The target was a GNAT family N-acetyltransferase from Bacillaceae. Its binding site comprised a β-strand, neighboring helices and the loops around them.

Target sequence: MKHLDWELNDFVFVKIAENSQELENAYMIRRKVFVQEQNVPLEEEIDEYEKESTHFVLYDEQHQPIGAGRFRVIDNIGKVQRICVLSSGRKNGAGAMIMNAIEEYAIQQEVPQLKLDSQVHAIPFYSKLGYEIVSDEFMDAGIPHKTMKKTIL

The starting design was a 73-residue minibinder: MQVLAFRGSERDIRRLYERLSKVSEAFGFEMRRSGNRLVVVFKEEEAGRRNSRRFEEIVREFVREVEAEAANQ

All structures and effects on binding described here were computed, and none was tested experimentally.

## Round 1: Gln2Glu and Ala70Val

Gln2Glu with Ala70Val gave a regression in predicted binding from the starting design, which was retained. In the binder's first strand, Gln2 had lain against target Lys15, Ile16 and Glu18, hydrogen bonding to Glu18 and the Ile16 backbone. Ala70, in the second helix, had no stable contact. The variant could not be placed reliably. Glutamate may have been repelled by Glu18, but neither substitution was tested alone.

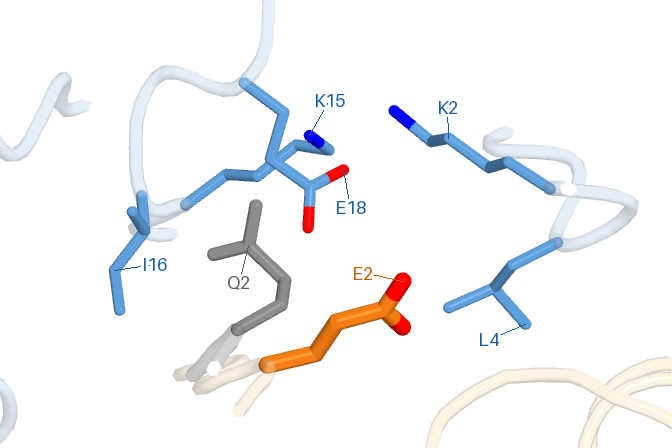
Gln2Glu, with the old side chain in gray, the new in orange, and target residues including Lys15, Ile16 and Glu18 in blue. Throughout, dashed lines are the polar contacts of just the one model drawn; the text follows the consensus of the predictions, so the two can differ.

## Round 2: Gly8Ala

Gly8Ala, placed in the starting design, shifted predicted binding very favorably and was carried forward. The loop glycine had made no lasting contact, whereas alanine rested against target Phe11. Binder Arg37 also gained contact with target Met97. The added methyl group probably covered part of the aromatic ring and may have steadied the loop.

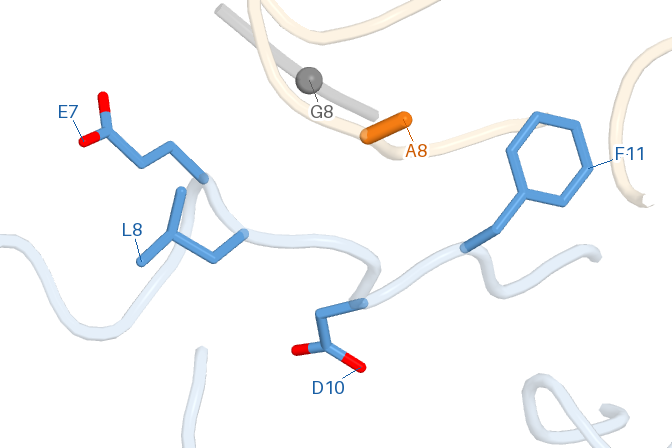
Gly8Ala with target Glu7, Leu8, Asp10 and Phe11.

## Round 3: Lys43Leu

The Lys43Leu variant was predicted to be a far weaker binder than the best design so far and was dropped. The loop lysine had hydrogen bonded to target Gln108, and with leucine no dependable binding arrangement emerged. A nonpolar side chain may have been ill suited to these polar surroundings.

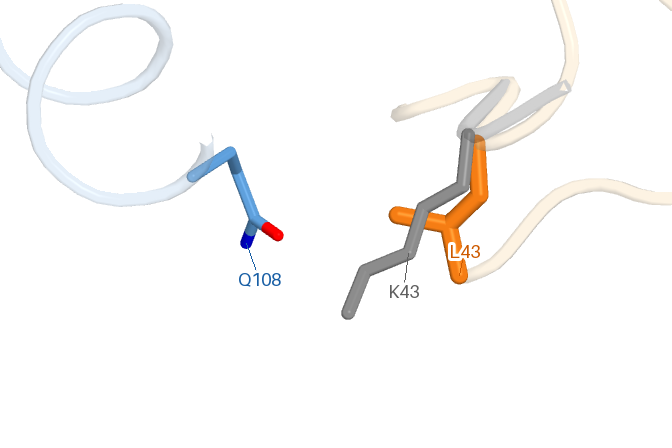
Lys43Leu with target Gln108.

## Round 4: Leu4Tyr

Leu4Tyr brought an improvement in modeled binding and was kept. Both side chains lay against target Lys15 from the first strand. Elsewhere, binder Ser52 gained a hydrogen bond to target Glu18, although binder Glu56 also approached that like charge. The flat ring plausibly offered a broader surface for the lysine's hydrocarbon chain.

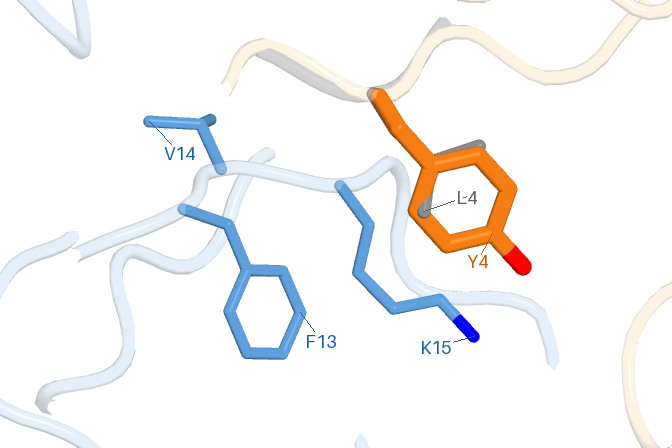
Leu4Tyr with target Phe13, Val14 and Lys15.

## Round 5: Leu16Tyr

Leu16Tyr, placed in the best design so far, shifted predicted binding very unfavorably and was discarded. This first-helix position still touched target Phe11, but the binder moved. Its Val3 gained target Ala101, while its Arg7 lost Val12 and its Ser52 lost the bond to Glu18. The larger, more polar tyrosine probably fitted poorly beside Phe11.

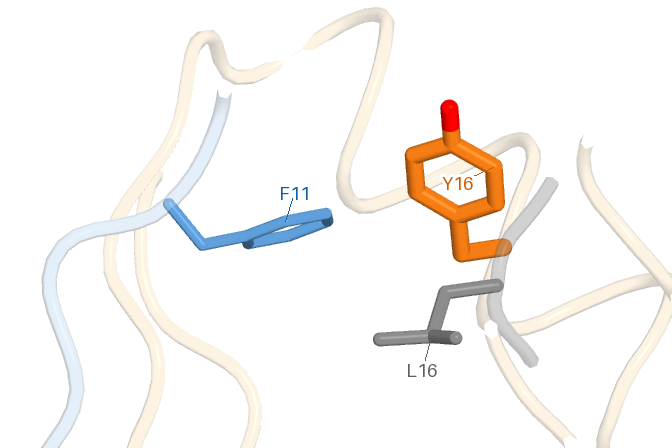
Leu16Tyr with target Phe11.

## Round 6: Ala5Glu

The Ala5Glu variant was computed to be the weaker binder and was set aside. In the first strand, Ala5 had paired with target Val14 through a backbone hydrogen bond and nestled against Ala101. Glutamate instead hydrogen bonded to target Asn100, with the binder docked differently. The original space seemed too tight for a long, charged side chain.

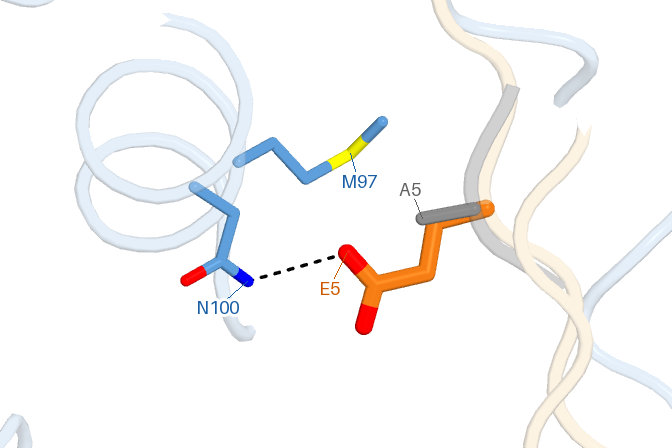
Ala5Glu with target Met97 and Asn100, the old binder superimposed on the new pose.

## Round 7: Gln2Leu

Gln2Leu produced a large regression in predicted binding, so glutamine stayed. The binder adopted another pose, with leucine against target Phe13 and Lys15 and the hydrogen bonds to Ile16 and Glu18 gone. Glutamine's amide may have helped align the strand in a way that hydrocarbon could not.

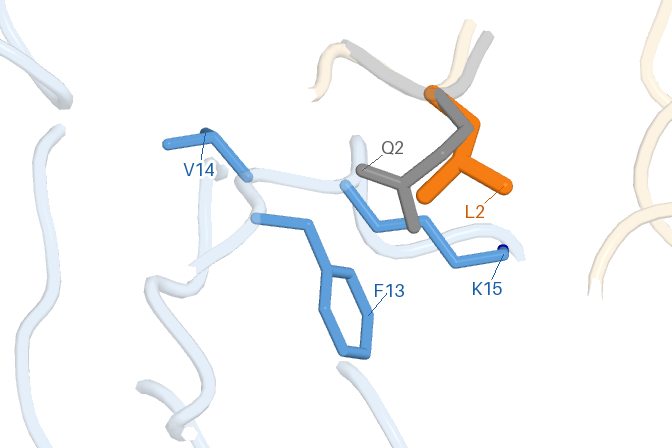
Gln2Leu with target Phe13, Val14 and Lys15, the old binder superimposed on the new pose.

## Round 8: Gln2Ile

Introducing Gln2Ile shifted modeled binding very unfavorably, and the best design so far stood. Like leucine, isoleucine gave up both hydrogen bonds and met target Phe13 and Lys15 in a different pose. Similar results from two shapes pointed to the missing amide more than to branching.

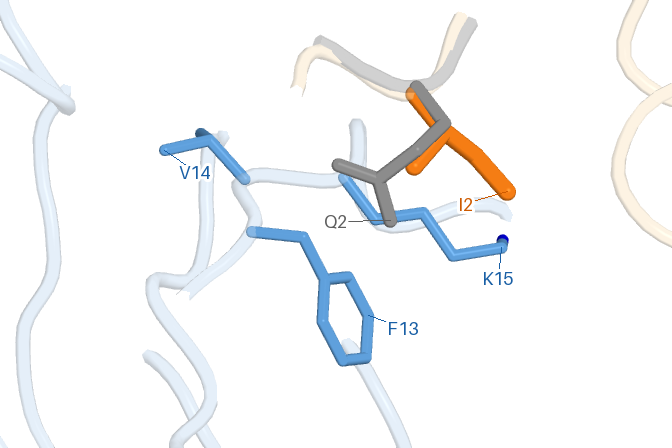
Gln2Ile with target Phe13, Val14 and Lys15, the old binder superimposed on the new pose.

## Round 9: Val59Met and Glu67Pro

The variant with Val59Met and Glu67Pro was the weaker binder in prediction, and neither substitution was kept. Both lay in the second helix. Methionine preserved valine's contact with target Phe11 and added Leu8, while proline removed a negative charge near target Glu61. However, the binder shifted, and its Gln2, Arg7 and Phe62 lost packing against target Glu18, Val12 and Phe11, respectively. Proline can disrupt helices and methionine needs more room, so either could have been responsible.

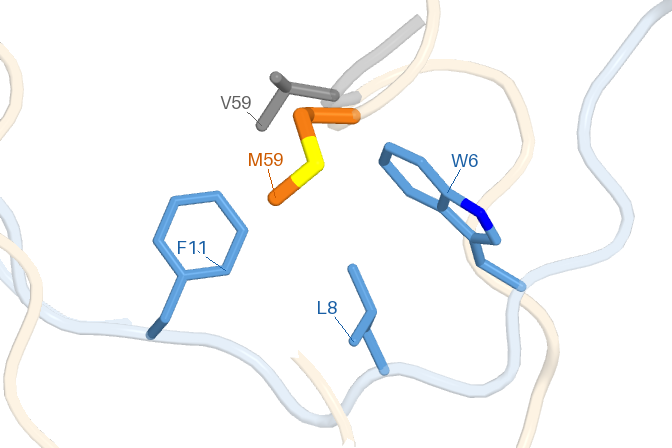
Val59Met with target Trp6, Leu8 and Phe11.

## Round 10: Gln2His

Gln2His led to a steep regression in computed binding and was dropped. Where glutamine had engaged target Lys15, Ile16 and Glu18, histidine yielded no trustworthy placement. Since histidine can also form hydrogen bonds, the position appeared to need glutamine's reach and geometry as well as polarity.

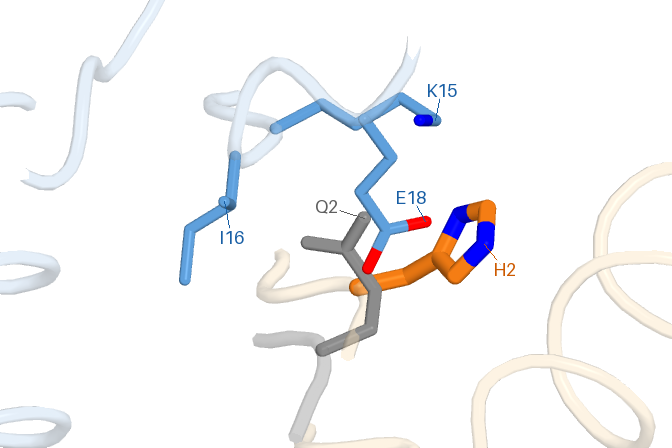
Gln2His with target Lys15, Ile16 and Glu18.

## Round 11: Val3Leu and Arg37Leu

Together, Val3Leu and Arg37Leu shifted predicted binding favorably, and both were carried forward. In the first strand, Leu3 retained valine's contacts with target Glu104 and Tyr105, adding Ala101 and a hydrogen bond between its backbone and that of Ile16. In the third strand, Leu37 took over arginine's contact with target Met97. Binder Gln2 lost contact with target Lys15. Either leucine might have improved the nonpolar fit along the target helix.

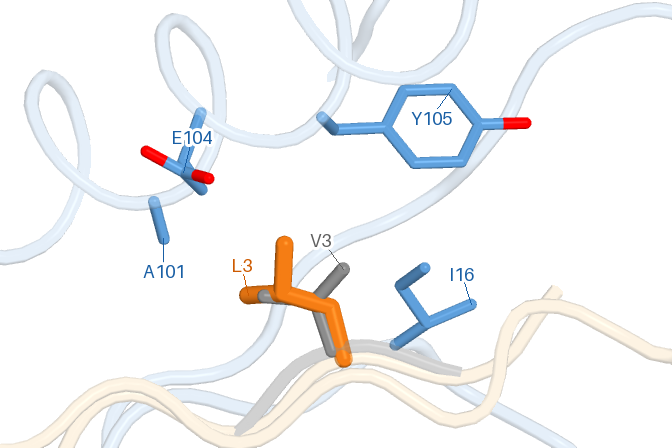
Val3Leu with target Ile16, Ala101, Glu104 and Tyr105.

## Round 12: Leu16Tyr

The Leu16Tyr variant, rebuilt from the best design so far, was again predicted to bind far more weakly and was discarded. Tyrosine kept leucine's contact with target Phe11, but the pose moved and binder Ala8 and Phe62 both lost that ring. This supported the inference that extra bulk disturbed the cluster around Phe11.

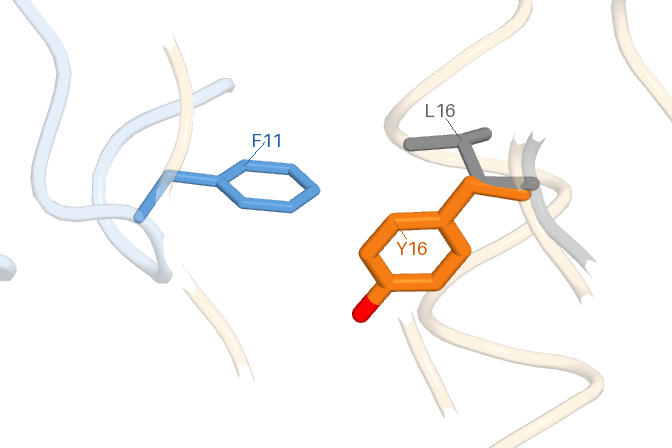
Leu16Tyr with target Phe11, the old binder superimposed on the new pose.

## Round 13: Arg32Lys

Arg32Lys made essentially no change to predicted binding, and arginine was retained. From the second strand, lysine preserved the salt bridge to target Glu104 and also lay against it, suggesting that either positive side chain served. Binder Gln2 lost its bond to the target Ile16 backbone, so that bond alone seemed not to explain glutamine's value.

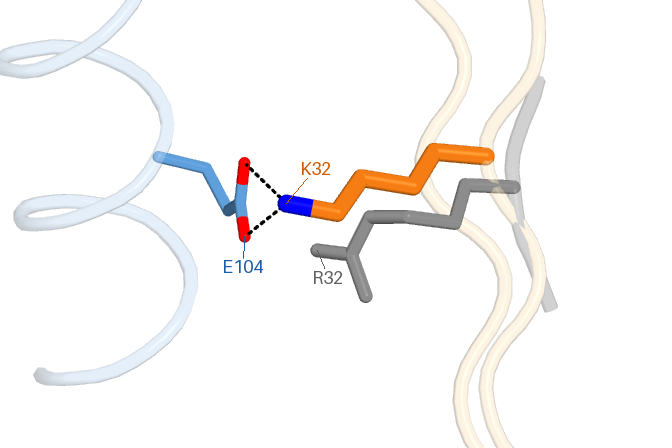
Arg32Lys with target Glu104.

## Round 14: Gln2Met and Ala8Val

Gln2Met and Ala8Val, placed in the best design so far, shifted modeled binding very unfavorably, and neither was kept. Methionine touched only target Glu18 and made neither of glutamine's hydrogen bonds. Valine stayed against target Phe11, but binder Leu16 lost that contact. The missing amide matched earlier rounds, although crowding by valine could also have contributed.

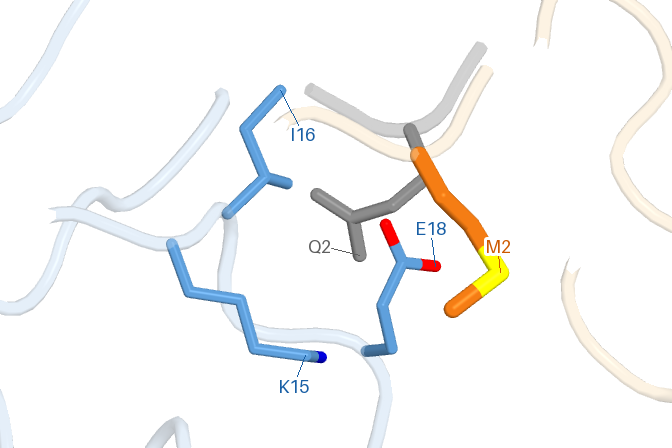
Gln2Met with target Lys15, Ile16 and Glu18.

## Round 15: Gly48Val

The Gly48Val variant was predicted to be the stronger binder and became the best design so far. Neither residue at this second-helix position made persistent contact with the target, though binder Gln2 regained target Lys15. The contacts did not readily explain the gain. Replacing a flexible glycine may have stabilized the binder itself.

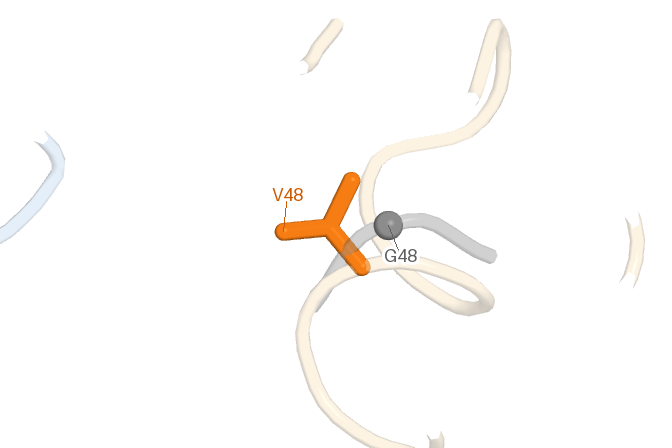
Gly48Val, with no target residue near enough to be drawn.

## Round 16: Lys43Arg and Arg60Glu

Lys43Arg with Arg60Glu brought no appreciable change in computed binding, and the pair was not adopted. Arginine hydrogen bonded to target Gln108, which the loop lysine by then only grazed. In the second helix, Arg60 had rested against target His63, whereas glutamate scarcely reached it. The two effects may have canceled, or both may have been small.

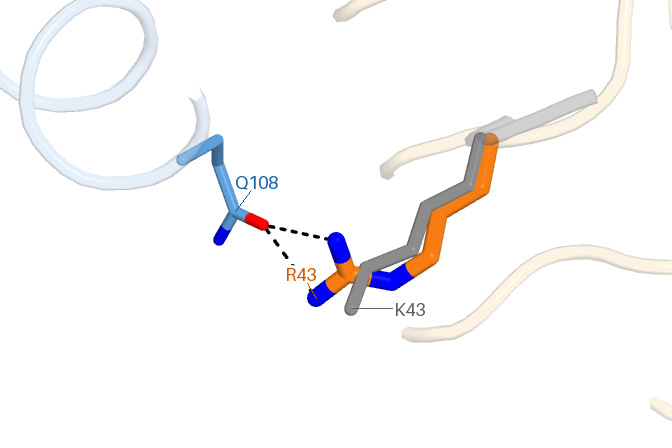
Lys43Arg with target Gln108.

## The resulting design

The best design overall came from round 15 and combined Val3Leu, Leu4Tyr, Gly8Ala, Arg37Leu and Gly48Val. Its interface was modeled with confidence, and its predicted binding was far better than that of the start.

Final sequence: MQLYAFRASERDIRRLYERLSKVSEAFGFEMRRSGNLLVVVFKEEEAVRRNSRRFEEIVREFVREVEAEAANQ

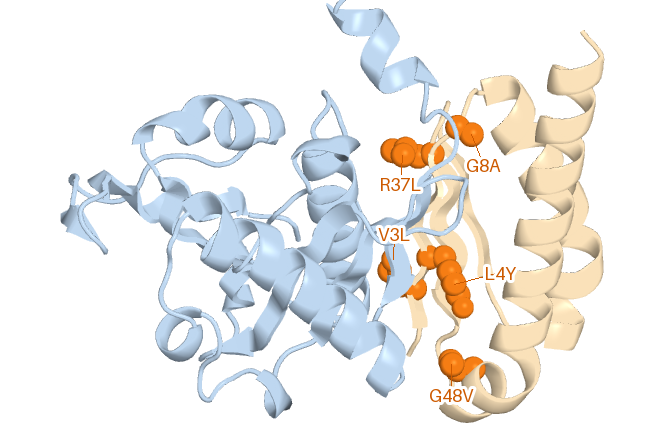
The whole final complex, with the target in pale blue, the binder in pale orange and side chains that differed from the start as orange spheres.

The predictions favored a binder whose first strand paired with the target strand, through backbone bonds from Ala5 to target Val14 and from Arg7 to target Val12. Along that binder strand, they preferred glutamine at position 2, an aromatic tyrosine at 4 and a small alanine at 5. Around target Phe11, they favored a snug nonpolar cluster of binder Phe6, Ala8, Leu16, Val59, Phe62 and Val63.

Facing the target helix, the preferred binder had leucines at 3 and 37, tested only together, a positive charge at 32 for target Glu104, and a long polar residue at 43 near target Gln108. Away from the interface, valine was preferred to glycine at 48. The predictions argued against replacing Gln2, and against glutamate at 5, tyrosine at 16 and leucine at 43.